Designing a minibinder against a bacterial pyrophosphokinase

The target is bacterial 2-amino-4-hydroxy-6-hydroxymethyldihydropteridine pyrophosphokinase.

Target sequence: MSATTPATPVFLALGSNLGDRAAHLVSARDALGRLPHTTLVASSRVEETLPLDGRDQPRYLNQMVLLETTLTPHQLLDACLAIEHHAGRTRGDDRWASRTLDLDIVYFGDRSVTDDRLTIPHPELPNRDFWQRELAELGAHV

Starting binder sequence: MRKLKFFKESLVMNFLKRELGSEERVKQIEEIDVVENKEENSAIIVAFFKDGDDMFFLKEKEQ

Predicted starting complex, target first:
């Protein structure tokens, strides 16, 4: 007979291919762990992968995390955008910006969402074998 | 603080005062980032200090 709303398990993918990639993942996990209404429960190992467009760019570091949250999918998306913005933008100016950190909601409980801002399960899940490995590590049924 | 689209700045600042519990802490804020969500009448607020940052979730009923 608890009045507390049960938290929803969320699998969220972190990626970085610019700057100090490992530091960006640490900062992202710290930020996710401090989100209101949200707890960081577990993290997969970090994996390094090649960029899709060849080797003009540094390799990605990737990691999946398990969160528990009472935020809605769109509220969590807003939080991810805020975290990405902070990581990618230093006041000033330039090209440190948009690809420093990617946060992607892969699963949000057993819910399906499709609108102009958000698709859950993430549409790239079938195409990203490292996500599938990291999800399996965290015990997700893929 | 970036120009807000639908929350009043005073509402955000009063909310932060309540969440931080201290006008002195509010005065220490160096920057505020707000991600507004009109459909859910909510916002994610990040307050930046010299010694770190804090994140908050604001939810209001429509006026």

All structures and effects described here come from computer predictions assessed at the interface, not from measurements.

The first variant, F56Y, is predicted to bind more weakly than the starting design. F56, on the binder's third strand, only grazes the target's P36. Tyrosine adds just a hydroxyl to the ring, yet the binder can no longer be placed reliably on the target, which so light a contact does not explain.

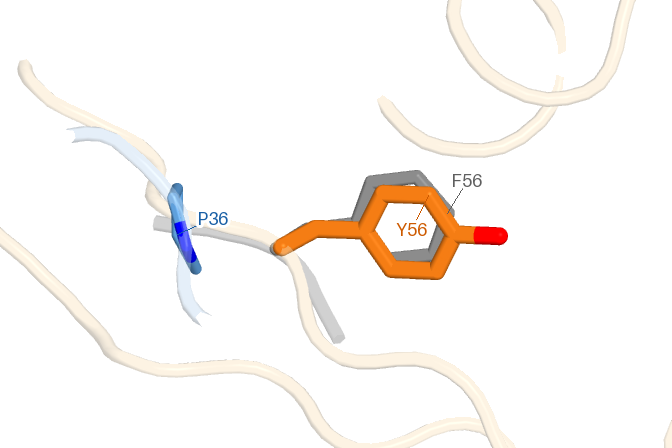
F56Y near the target's P36, with the old side chain in gray, the new one in orange and the target residue in blue. Dashes in these pictures mark polar contacts in a single prediction; a bond that most other predictions lack is treated as absent in the text.

V35I, on the binder's first strand, is also computed to be unfavorable. The valine rests against the target's D78 and A82, and with isoleucine the modelled complex becomes uncertain. There may be too little room against this target helix for an extra carbon.

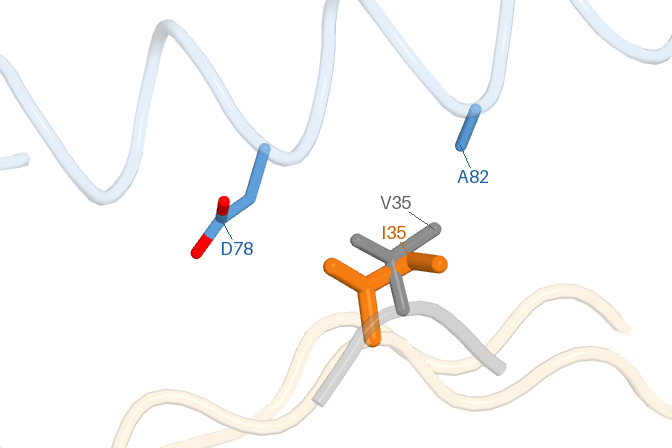
V35I beside the target's D78 and A82.

With E40Q, the binder is predicted to bind much more weakly. Its E40 sits in a loop, where it lies against the target's T72 and Q75 and hydrogen bonds to both. Glutamine has nearly the same shape but yields no dependable binding position, suggesting that the charged carboxylate, a stronger hydrogen bond acceptor, matters here.

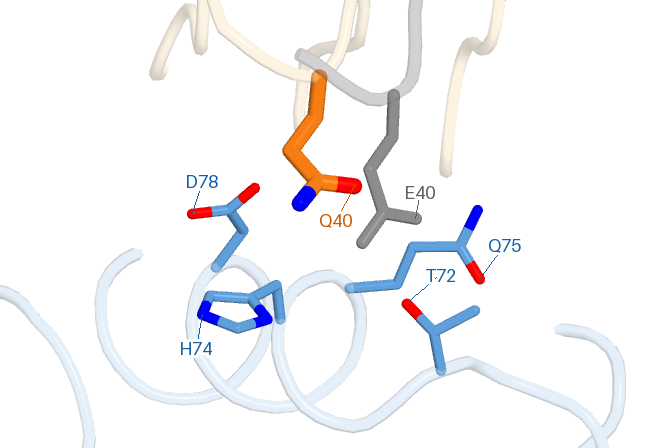
E40Q with the target's T72, H74, Q75 and D78.

F56V is computed to be unfavorable. A small, branched side chain replaces the ring that brushes the target's P36, and the binder's placement becomes unclear. Valine generally suits strands, but that apparently does not make up for losing phenylalanine.

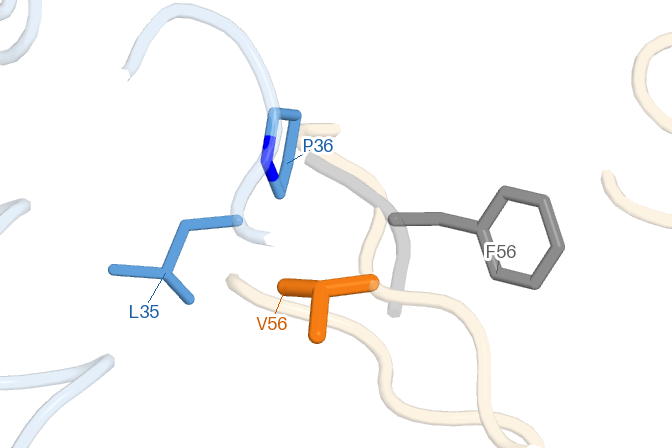
F56V, overlaid on the earlier design's pose, near the target's L35 and P36.

D33T leaves predicted binding about the same, so the starting design remains the running best. On the first strand, the aspartate skims the target's A82 and H85, whereas threonine finds no lasting partner. The binder shifts, gaining hydrogen bonds from its S42 to the target's Q75 and from its D54 to the target's R34 and H86. Meanwhile, binder V35 and E40 stop packing against target A82 and Q75, respectively, and binder D53 loses a backbone hydrogen bond with target R34. The gains and losses may simply cancel.

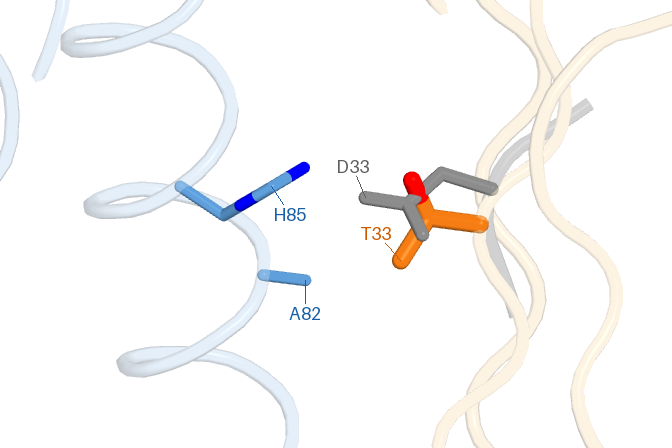
D33T next to the target's A82 and H85.

F48L, on the second strand, is likewise computed to be roughly neutral and is not kept. Both side chains lean on the target's H86, so in this arrangement a smaller hydrophobic group seems able to stand in for the ring.

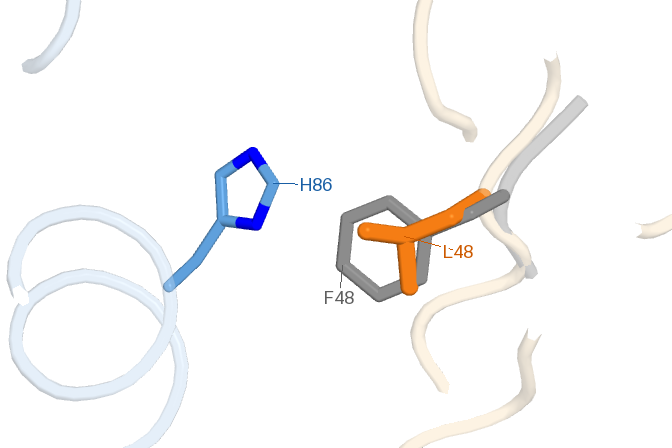
F48L and the target's H86.

The F56N variant is predicted to bind more weakly. A small polar amide replaces the ring near the target's P36, and no well-defined complex emerges. Tyrosine, valine and asparagine all fall short, which hints that this position needs a side chain that is both large and wholly nonpolar.

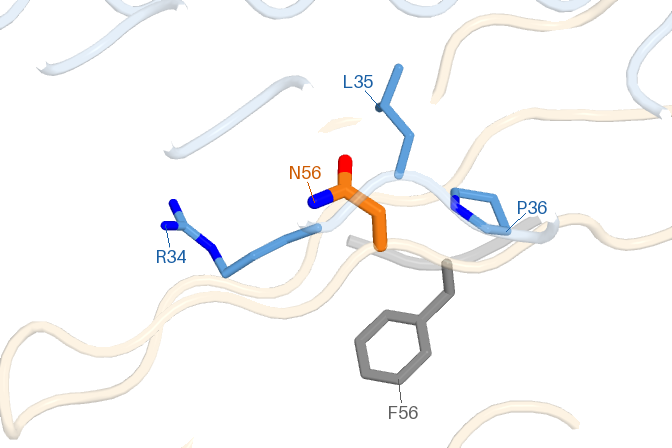
F56N near the target's R34, L35 and P36.

N37K is computed to be strongly unfavorable. The binder's N37, on the first strand, hydrogen bonds to the target's D78. Lysine might seem a natural partner for an aspartate, but it leaves the binding position in doubt. The short amide probably offers a geometry that the long, flexible lysine cannot match.

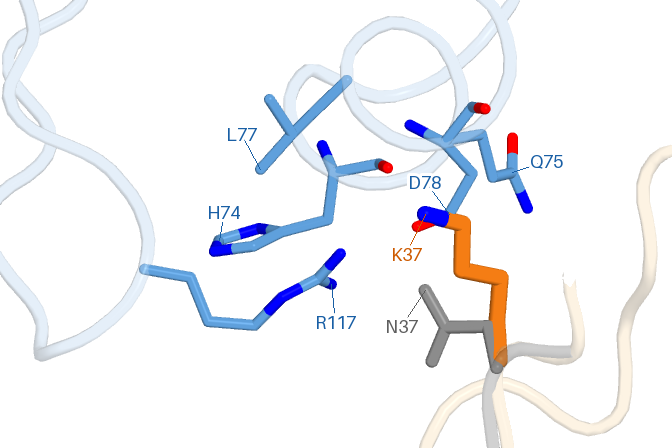
N37K, overlaid on the earlier design's pose, with the target's H74, Q75, L77, D78 and R117.

Carrying F57W, the binder is predicted to bind far more weakly. Its F57, on the third strand, nestles among the target's P36, H37, L71 and Q75. With tryptophan there is no trustworthy model of the complex, perhaps because the larger ring system does not fit where phenylalanine does.

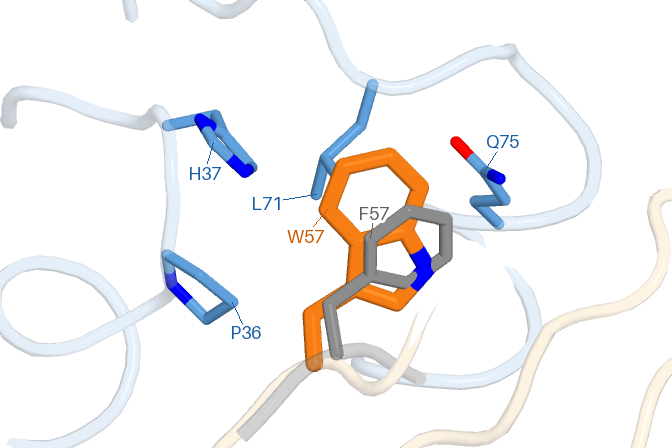
F57W among the target's P36, H37, L71 and Q75.

The D54T variant is predicted to bind much more tightly and becomes the running best. The position itself, on the third strand, does little directly: aspartate grazes the target's R34, and threonine grazes R34 and H86. The larger change is that the binder resettles. Its F56 now presses against the target's A31 and R34, and its S42 hydrogen bonds to the target's Q75. In exchange, binder M55 leaves target L35, binder E40 stops packing against target Q75, and binder D53 loses its backbone hydrogen bond with target R34. Threonine suits strands better than aspartate does, and it may encourage an arrangement that brings F56 into the interface.

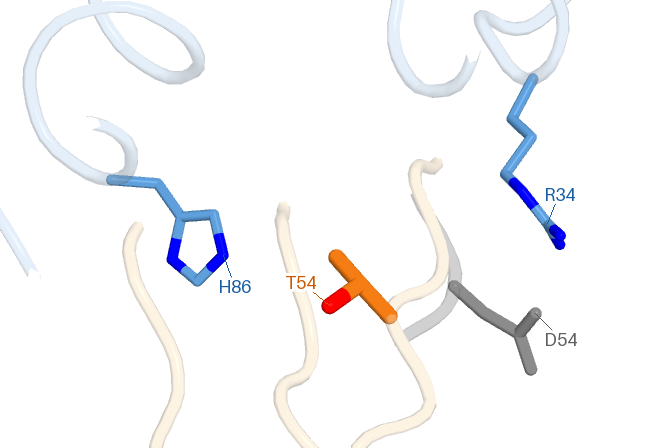
D54T with the target's R34 and H86.

Added on top of D54T, I45V makes little difference to predicted binding and is set aside. Neither side chain at this second-strand position keeps contact with the target, and the binder seems to tolerate losing one carbon there.

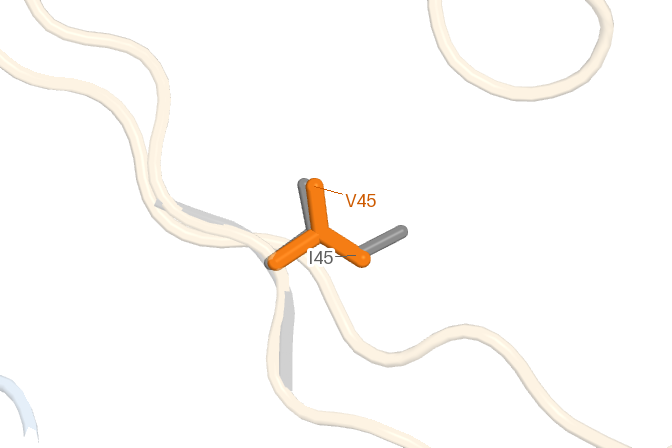
I45V, with no target residue close enough to draw.

F57A is computed to be highly unfavorable. In the running best, the binder's F57 only brushes the target's P36, and alanine does the same, so the contacts do not account for the drop. The ring may support the binder's own fold or hold the third strand in position.

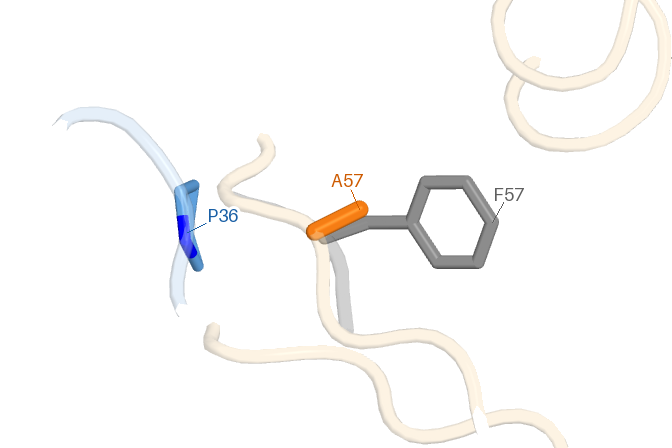
F57A beside the target's P36.

F48L, now in the presence of D54T, gives a variant predicted to bind more weakly. Phenylalanine still rests on the target's H86, but this time leucine fails to hold that contact, and the binder's F56 also loses its packing against the target's R34. The shifted binder seems to need the ring's longer reach. A substitution that is neutral in one design can thus carry a cost in a close relative.

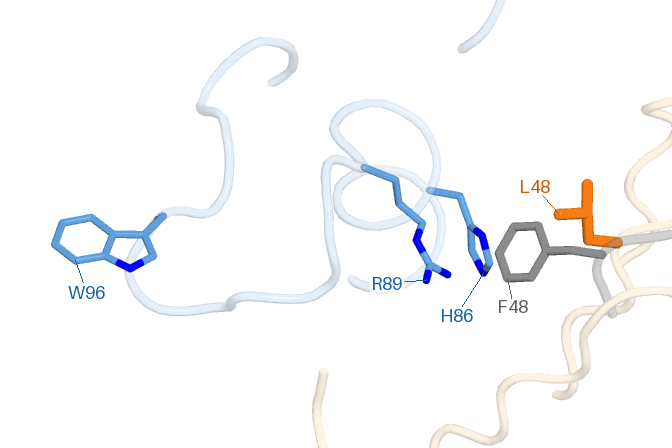
F48L with the target's H86, R89 and W96.

The charge reversal E40K is computed to be very unfavorable. In the running best, this loop glutamate lies against the target's T72 and hydrogen bonds to it, while the lysine variant cannot be positioned with any certainty. Together with E40Q, this points to a need for the carboxylate both before and after the binder's shift.

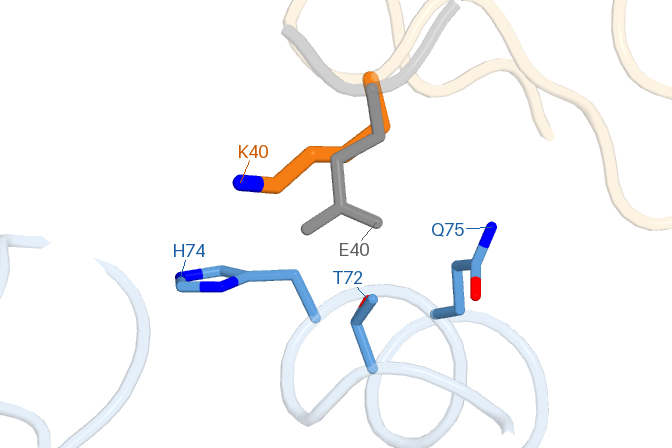
E40K near the target's T72, H74 and Q75.

With L11E, the binder is predicted to bind more tightly, and the substitution joins D54T in the running best. Position 11 lies in the binder's first helix, and neither residue engages the target consistently, so the contacts offer no explanation. An effect on the binder's fold or overall charge is possible.

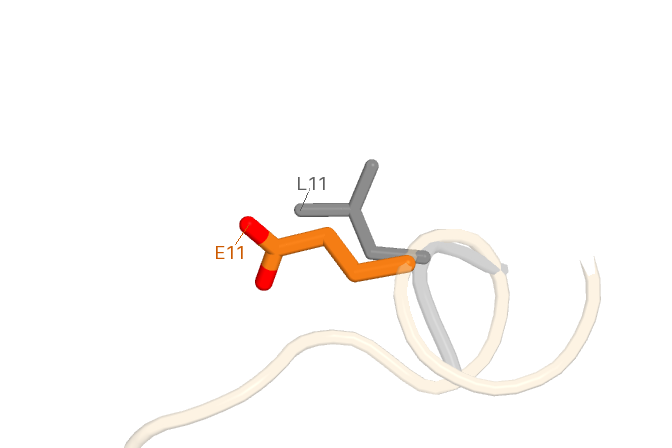
L11E, with no target residue near enough to show.

E60L is computed to be favorable and is carried forward with D54T and L11E. On the third strand, glutamate and leucine each make only glancing contact with the target's Q75, and the hydrogen bond from the binder's S42 to that glutamine disappears. No new contact explains the gain, though leucine may suit the strand better or remove an unhelpful charge from the edge of the interface.

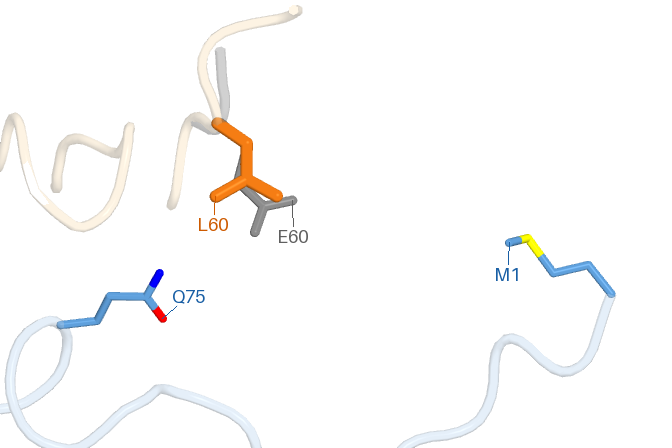
E60L with the target's M1 and Q75.

The S42A variant is predicted to bind more weakly. At this second-strand position, serine now only skims the target's Q75, as does alanine. Nearby, the binder's E40 gains a hydrogen bond to the target's Q75 but stops resting on its H74. The serine hydroxyl may help shape the adjoining loop even without a firm bond to the target.

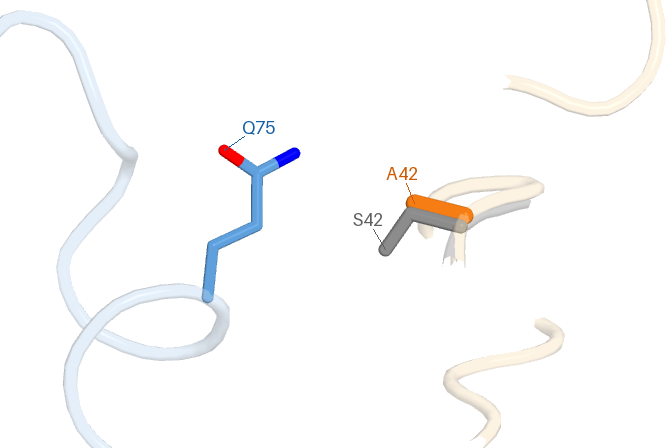
S42A next to the target's Q75.

V26L is computed to have essentially no effect and is not adopted. It lies in the binder's second helix, where neither valine nor leucine makes sustained contact with the target.

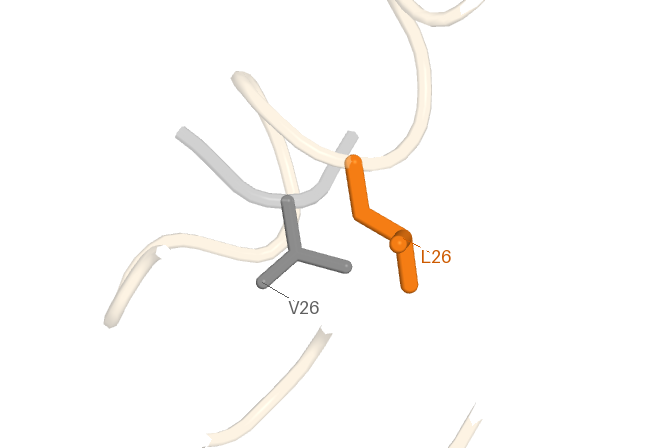
V26L, with no target residue within drawing range.

The best design overall combines L11E+D54T+E60L. It is predicted to bind much more tightly than the starting design, and its interface is modelled with confidence.

Final binder sequence: MRKLKFFKESEVMNFLKRELGSEERVKQIEEIDVVENKEENSAIIVAFFKDGDTMFFLKLKEQ

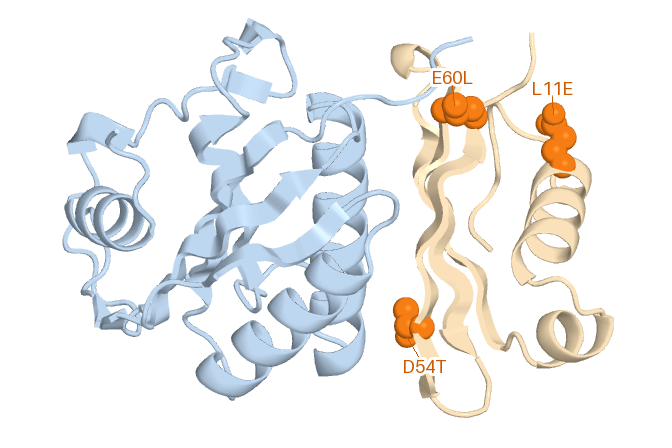
The whole final complex, with the target in pale blue, the binder in pale orange and the side chains of L11E+D54T+E60L as orange spheres.

Against this target, the predictions favor a binder whose strands present hydrophobic side chains of well-matched size. In the final model, the binder's F56 sits among the target's A31, R34, L35 and I83, while its L58 covers the target's P36, H37 and Q75. These are roughly the places held by binder M55 and F57 at the start. A compact V35 and an aliphatic I44 lie along the target helix bearing D78, A79 and A82, and the ring of binder F48 reaches the target's H86.

Around that patch, the predictions favor specific polar partners: a short amide at binder N37 for the target's D78, and a carboxylate at binder E40 for the target's T72. The binder's E31 and D53 form salt bridges with the target's R89 and R34, respectively, although no variant tests them. Residues with little or no contact matter too, with threonine preferred at binder position 54, glutamate at 11, leucine at 60, serine at 42 and phenylalanine at 57.

The predictions argue most strongly against neutralizing or reversing the charge of binder E40, putting lysine at position 37, or swapping F57 for a larger or much smaller side chain. They also disfavor enlarging V35, replacing F56 and, once D54T is present, shrinking F48.